Mutating an antibody Fv against an ArsR family regulator

The target, an ArsR family transcriptional regulator from Eubacteriales, possibly a single domain of it: MELAEIAMNPARQRIFQYFLLHETGTVKEIRKALPDIPSASLYRHIKILADSSILMVVGENRIRGTVESVYQLNEVYVRTLWR

The starting antibody Fv: VH: EVQLVESGGGLVQPGGSLRLSCAASGFTFEFSIFNWVRQAPGKGLEWVGEIDNDDGDYTTHYAESVKGRFTISRDDSKNSLYLQMNSLKTEDTAVYYCARVEAYDFGGYDDFDGTEPWGQGTTVTVSS VL: DIVMTQTPLSLSVTPGQPASISCKSSQSSLLYDLSEVLNWVLQKPGQSPQRLIYEASKRDSGVPDRFSGSGSGTDFTLKISRVEAEDVGVYYCMQEDRVWTFGQGTKLEIK

Backbone model:
């Protein structure tokens, strides 16, 4: 997926803005903060941002024998895009 | 394999109550969003409501046609979803389906598409 | 309230011929692209509904490639390139938002 297509999506722009205000976030936290983004697509948007290196996984929360990823903005990479 | 099995349907008089169950297996139940959908005889599909897990507090939303009469609940320890139907009306006659939307990222980078496996349905008939 | 309008509501097709079903949403969103949550669901006679297409154009696992979805904005289309007897049933478009909204359904029959 091309970077322009990633950046033009309204839901992904709002997720990006979330990470300008919050140092880290999980899918659950983002869903709570942005409830008008459909839950069915929210994870897919976060995965697209992570696959493109705009977000990165920086930690995990353990929940009943499974883990929940903690995401953070990849500031080094993102700065190269804003030059 | 992901499975959803509805049960608890039956014949009930107007004004009565009935509790439907949906037993789930093959996935991490605690992290899924669930929906109830119904289909009146010879009619299309109609959304009934959803239940989400909000940090251990369950939030629910309902179609206006059932608000105040139906209550969705879940028991994560039993992998079970419930629909309590009170003050039943003849227009509540339908096949009731449970459906899943998996909305969390679990196992780290796991890929899921918010898929909606549907159960086989359970029939509720509200008639004098 | 969002209304999903399907056209036609009934379709009778000779085996081997194409079929096309239209779905139109009454509203778009500034917050997300509707194609992201636009699904097509088939209910075969006597069966529960099953998803065929998600994200407007992506086929679910095991769905034959004669099924294709397309569209953007508020206008979406499901096409079957060559209808087979097993394709009979009622096709629903649906928007999978916080509230699920279904089209009226399109009944596909073999002529």

The site centred on the target's helical residues Ala40, Tyr43, Arg44 and His45, with Lys28, Arg31 and Lys32 forming a basic patch nearby. The heavy chain covered that patch, Tyr43 and the strands around Arg64, while the light chain met Asn9, Pro38, Arg44 and His45. Numbering runs sequentially along each chain, not by an antibody scheme. All structures and binding effects here were computed, not measured.

Light-chain L31N left predicted binding about where it was. Leu31 had rested against the target's Arg14 and Asp36. Asparagine kept both contacts, adding a hydrogen bond to that aspartate and a backbone one to target Ala11, while heavy-chain Asp55 lost its packing against target Lys28. The extra bonds brought no clear gain, and the starting design remained the running best.

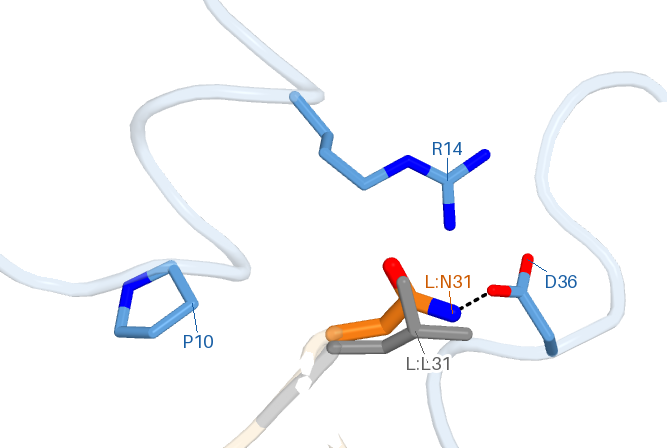
Light-chain L31N, with the old side chain in gray, the new one in orange, and target Pro10, Arg14 and Asp36 in blue. These views use one predicted model apiece and draw its polar contacts as dashes; a bond that most other predictions lack is treated as absent in the text.

Consider heavy-chain F31I with light-chain Y32K. Relative to the running best, predicted affinity was lowered. Phe31 had lain against target Ile63 and Thr66, and Tyr32 against target Pro38. The pose shifted, taking the new isoleucine to target Lys28 and Tyr43 and leaving the new lysine without a steady partner. Contacts gained elsewhere apparently did not make up for the two aromatic rings.

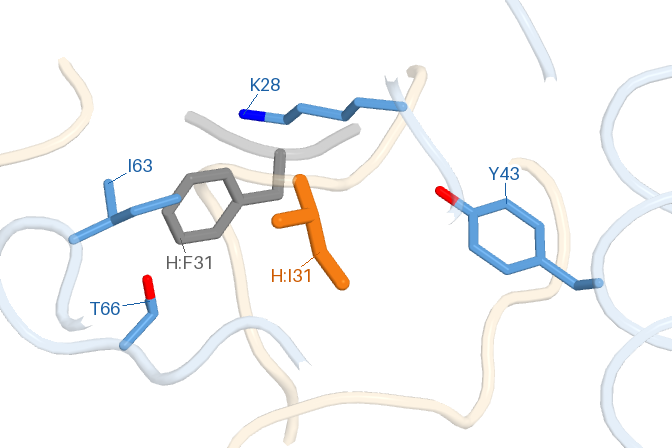
Heavy-chain F31I, with target Lys28, Tyr43, Ile63 and Thr66.

With heavy-chain I33Y/D52R applied, modelled binding was sharply reduced. Both original residues had engaged target Arg31, Ile33 by packing and Asp52 through a salt bridge. The mutant could not be placed reliably, but a positive charge and a bulkier ring beside that arginine plausibly brought repulsion and crowding.

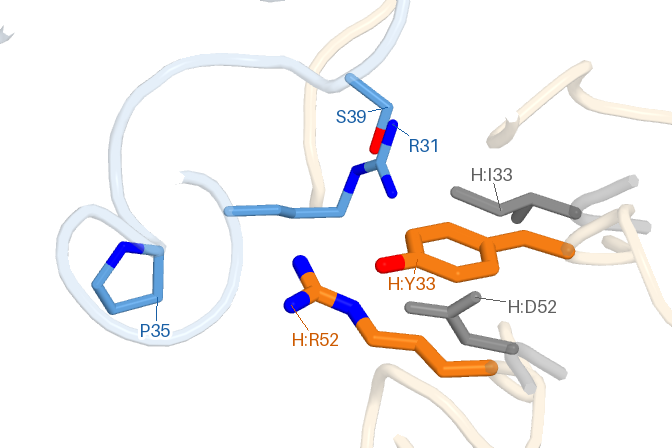
Heavy-chain I33Y/D52R, with target Arg31, Pro35 and Ser39.

In the mutant combining heavy-chain D54Y/D105Q/G108Y with light-chain E96Y, the interaction was predicted to be strongly disfavoured. Asp54 had paired with target Lys32, Asp105 had hydrogen-bonded to target Ser69 and Tyr71, and Glu96 had touched target Ala40. No dependable pose emerged. Three new tyrosines may have been too bulky, though no single mutation could be blamed.

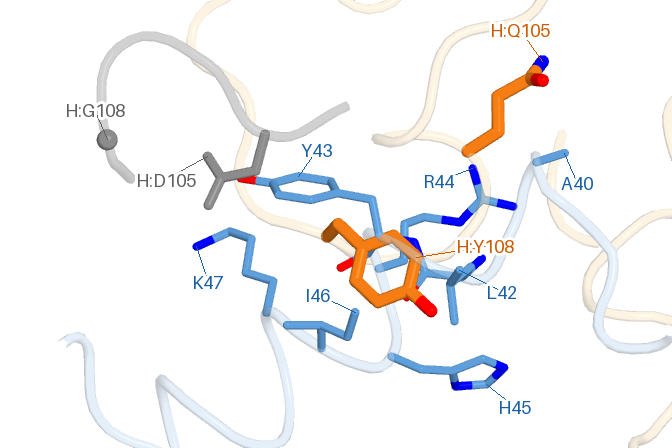
Heavy-chain D105Q/G108Y laid onto the earlier design's pose, with target residues including Tyr43, Arg44 and Lys47.

Heavy-chain D52S/D54K/A103Y/D110L greatly weakened predicted binding. It removed the aspartates paired with target Arg31 and Lys32, replacing one with lysine, and enlarged Ala103, which had only grazed the target. The resulting pose was uncertain, but a poorer charge match to the basic patch was a reasonable explanation.

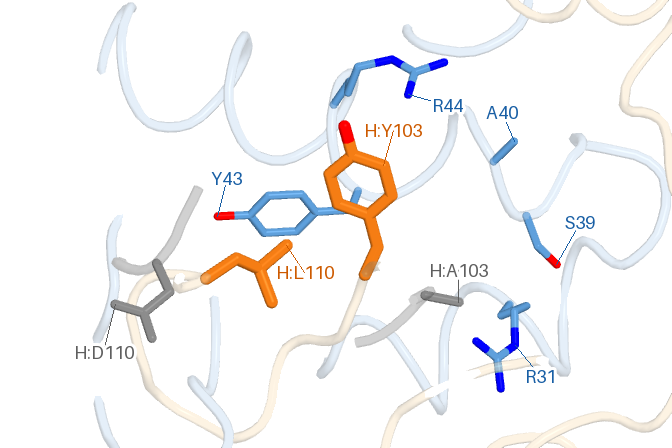
Heavy-chain A103Y/D110L laid onto the earlier design's pose, with target residues including Arg31, Tyr43 and Arg44.

Take heavy-chain I33D/D52Y/N53D with light-chain E36N. Computed affinity fell far below the running best, with no trustworthy pose. The mutations removed the Asp52 carboxylate that had paired with target Arg31, and shortened and neutralised Glu36, which had hydrogen-bonded to target Asn9 and His45. Either loss could have mattered, and two new aspartates did not rescue the combination.

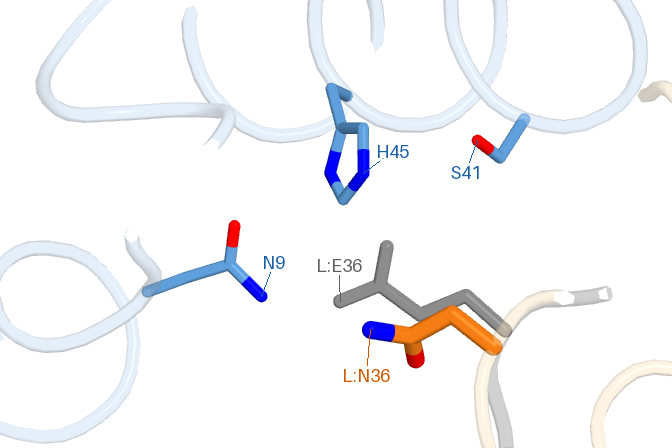
Light-chain E36N laid onto the earlier design's pose, with target Asn9, Ser41 and His45.

With heavy-chain Y104E applied, predicted binding was roughly maintained. Tyr104 had leaned on target Lys28 and Arg31 and hydrogen-bonded to the latter. Glutamate made a salt bridge to Arg31 instead, but heavy-chain Asp55 lost its packing and salt bridge with Lys28. It looked like an even trade, and the mutation was not kept.

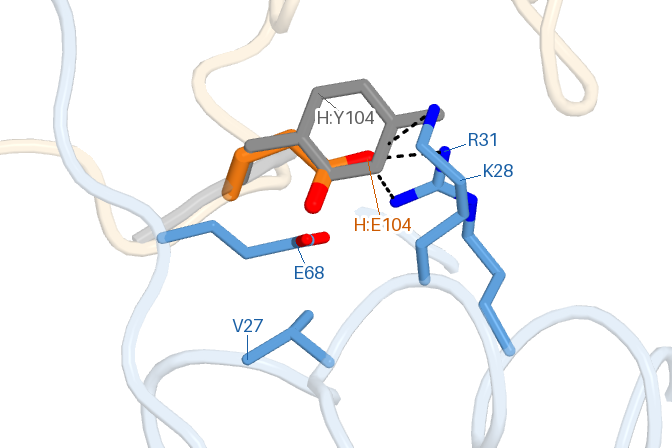
Heavy-chain Y104E, with target Val27, Lys28, Arg31 and Glu68.

Under heavy-chain D111Y/D113Y, the modelled interaction was disfavoured. Neither aspartate had held a steady contact, whereas Tyr111 reached target Lys47 and Tyr113 reached target Arg44. However, heavy-chain Ile33, Asp54 and Asp55 all lost their packing against the basic patch. Those losses, or the reduced negative charge, may have outweighed the new contacts.

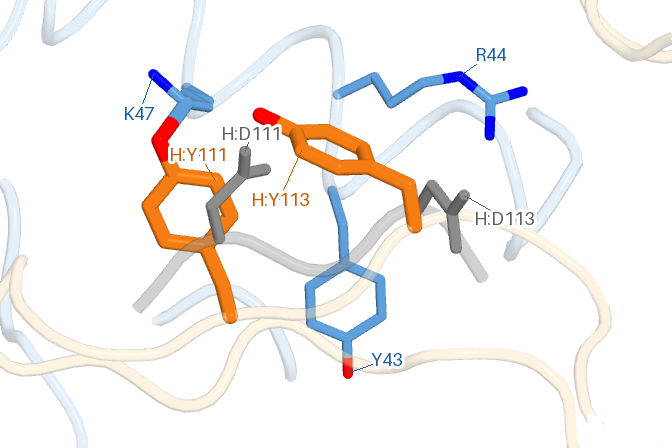
Heavy-chain D111Y/D113Y, with target Tyr43, Arg44 and Lys47.

Heavy-chain D54W/G107E with light-chain L30D/E96W weakened predicted binding severely. Tryptophans replaced the acids beside target Lys32 and Ala40, and Gly107, whose backbone had bonded to that of target Val67, acquired a side chain. Leu30 had only brushed target Pro10. Crowding was a possible cause, but there was no reliable pose to confirm it.

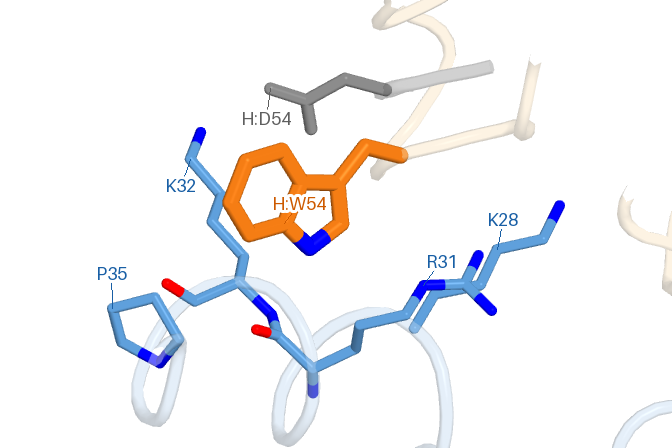
Heavy-chain D54W, with target Lys28, Arg31, Lys32 and Pro35.

Consider heavy-chain D54M/V101E/F106G/Y109L. Predicted affinity was raised, and this mutant became the running best. Met54 still lay against target Lys32, without the salt bridge. Glu101 and Leu109 only skimmed target Ala40 and Lys47, where their predecessors had packed, and Gly106, like the phenylalanine before it, grazed target Thr66 and Val67. These contacts did little to explain the gain, although a new salt bridge from heavy-chain Glu102 to target Arg44 suggested that the loop had settled differently.

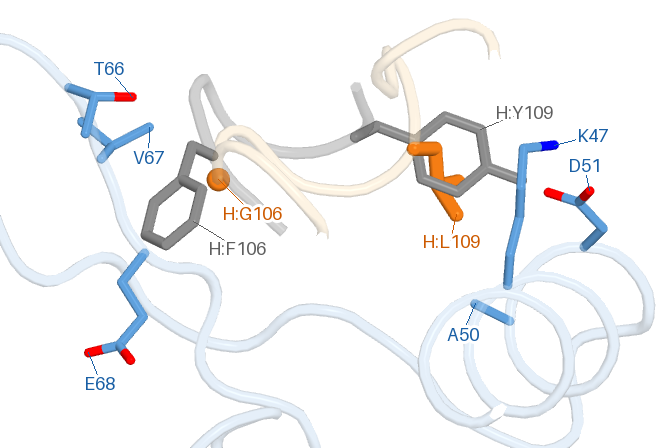
Heavy-chain F106G/Y109L, with target residues including Lys47, Ala50, Thr66 and Val67.

With heavy-chain E101R/D111I added, computed binding was essentially maintained. Arg101 sat more firmly on target Ala40 than glutamate had, and Ile111 met target Tyr43 where aspartate had lacked a partner. Hydrogen bonds appeared elsewhere, while heavy-chain Met54 lost contact with target Lys32. Position 101 thus seemed to tolerate either charge, at least in this pairing, and the running best stayed unchanged.

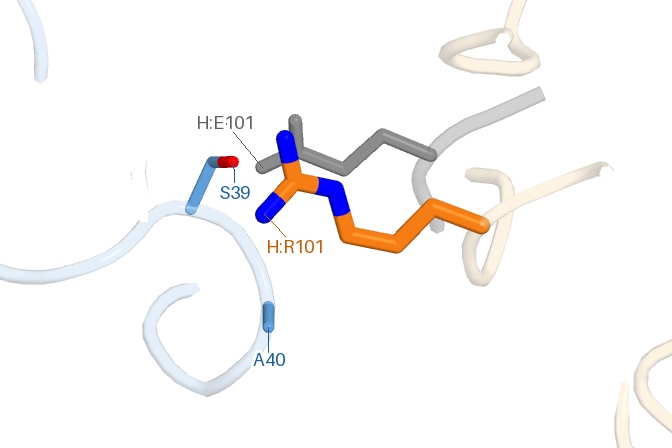
Heavy-chain E101R, with target Ser39 and Ala40.

Under heavy-chain G56F/E102D, the predicted interaction was favoured, and both mutations were carried forward. Gly56 had made no lasting contact, but phenylalanine spread across target Lys28, Arg31 and Lys32, whose long side chains offer a ring plenty of surface. Asp102 kept the salt bridge to target Arg44. Heavy-chain Met54 lost its packing on Lys32, and light-chain Glu36 a backbone hydrogen bond to Arg44. The ring may have helped, but neither mutation was tried alone.

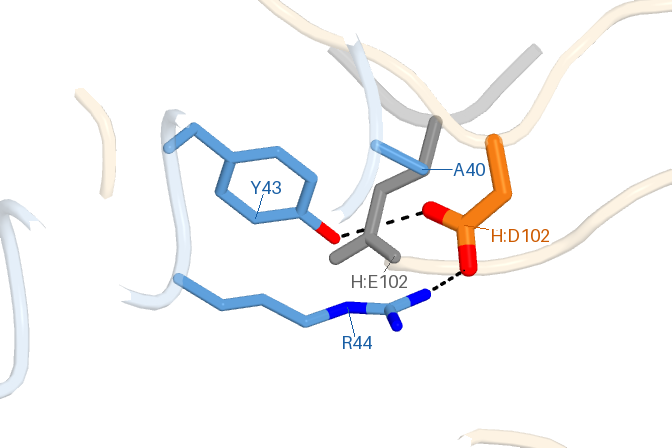
Heavy-chain E102D, with target Ala40, Tyr43 and Arg44.

Light-chain E36N, on its own this time, greatly weakened modelled binding. Glu36 had hydrogen-bonded to target Asn9 and His45 and nestled against the histidine, and with asparagine the complex had no convincing pose. Asparagine can also form hydrogen bonds, so the missing charge or the shorter reach seemed the likelier problem.

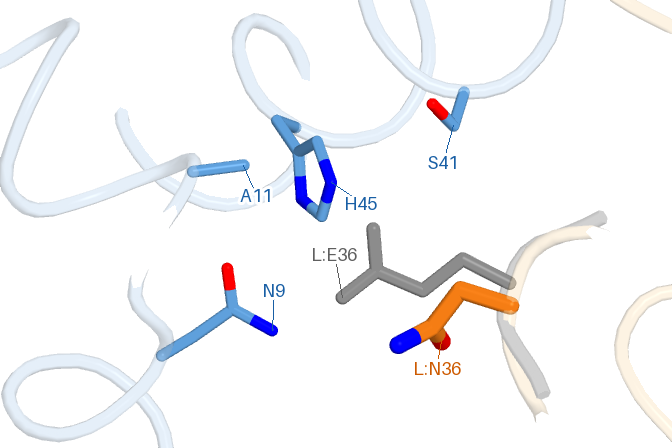
Light-chain E36N laid onto the earlier design's pose, with target Asn9, Ala11, Ser41 and His45.

Take heavy-chain F31I/D55T/Y104W/F112L. Predicted affinity was lowered. In the running best, Phe31 had touched target Ile63 and Arg64, and Phe112 target Tyr43, but neither replacement held a steady contact. Thr55 stayed against target Lys28 without the salt bridge. Trp104 met Tyr43, as Tyr104 by then had, while heavy-chain Leu109 lost its packing there. Lost aromatic surface and lost charge could both have contributed.

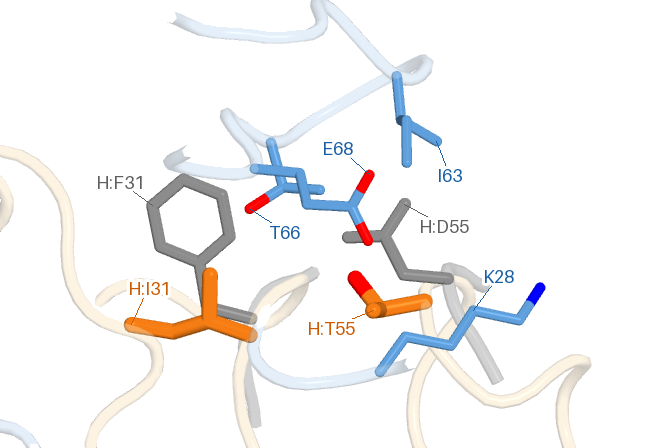
Heavy-chain F31I/D55T, with the old binder laid onto the new pose beside target Lys28, Ile63, Thr66 and Glu68.

With light-chain E36D applied, predicted binding was enhanced, and the mutation was kept. Aspartate preserved the contacts with target Asn9 and His45 and restored the backbone hydrogen bond to target Arg44. Light-chain Asp33 also gained contacts with target Asn9 and Pro10, and light-chain Asp97 with target Pro38. Since aspartate and asparagine are nearly the same size, their opposite outcomes pointed to charge as the requirement. The shorter acid may also have let the loop sit closer.

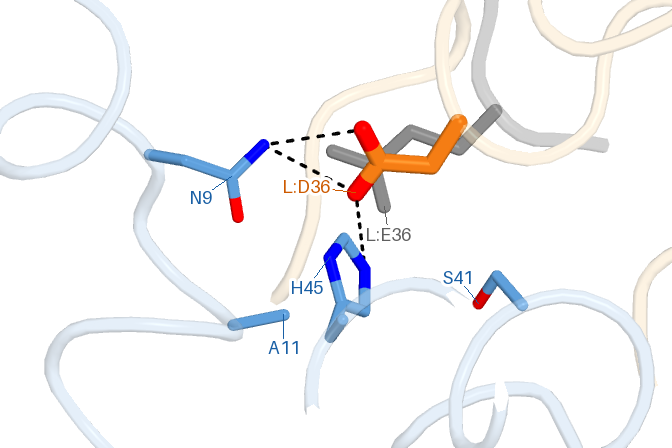
Light-chain E36D, with target Asn9, Ala11, Ser41 and His45.

The best design overall carried heavy-chain D54M/G56F/V101E/E102D/F106G/Y109L and light-chain E36D, and was predicted to bind far better than the start, with a confidently modelled interface.

Its sequence: VH: EVQLVESGGGLVQPGGSLRLSCAASGFTFEFSIFNWVRQAPGKGLEWVGEIDNMDFDYTTHYAESVKGRFTISRDDSKNSLYLQMNSLKTEDTAVYYCAREDAYDGGGLDDFDGTEPWGQGTTVTVSS VL: DIVMTQTPLSLSVTPGQPASISCKSSQSSLLYDLSDVLNWVLQKPGQSPQRLIYEASKRDSGVPDRFSGSGSGTDFTLKISRVEAEDVGVYYCMQEDRVWTFGQGTKLEIK

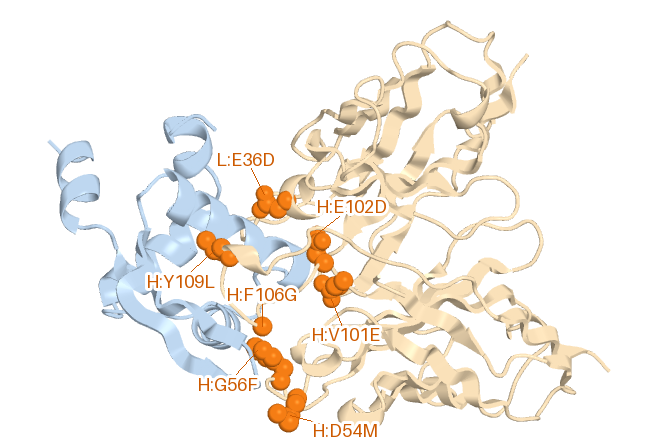
The whole final complex, with the target in pale blue, the binder in pale orange and side chains that differ from the start as orange spheres.

Against this target, the predictions most clearly favoured an acid at light-chain position 36, facing target Asn9 and His45, with aspartate ahead of glutamate. The favoured design also met the target's basic residues with acids: heavy-chain Asp52 at Arg31, Asp55 at Lys28, Glu30 at Arg64 and Asp102 at Arg44, the last joined by light-chain Glu55.

Aromatic and nonpolar side chains supplied much of the packing. Heavy-chain Phe56 covered the basic patch, heavy-chain Phe31 lay by target Ile63, heavy-chain Leu109 and Phe112 met target Tyr43, and light-chain Tyr32 rested on target Pro38. Support for these choices came from combined mutations, so their individual worth was less certain.

The predictions argued against a neutral amide at light-chain position 36. They also disfavoured combinations that replaced heavy-chain Asp52, traded contacting rings for aliphatic side chains, or put large aromatics at heavy-chain position 54 and light-chain position 96. Extra contacts alone were a poor guide to predicted binding, since gains in one loop often came with losses in another.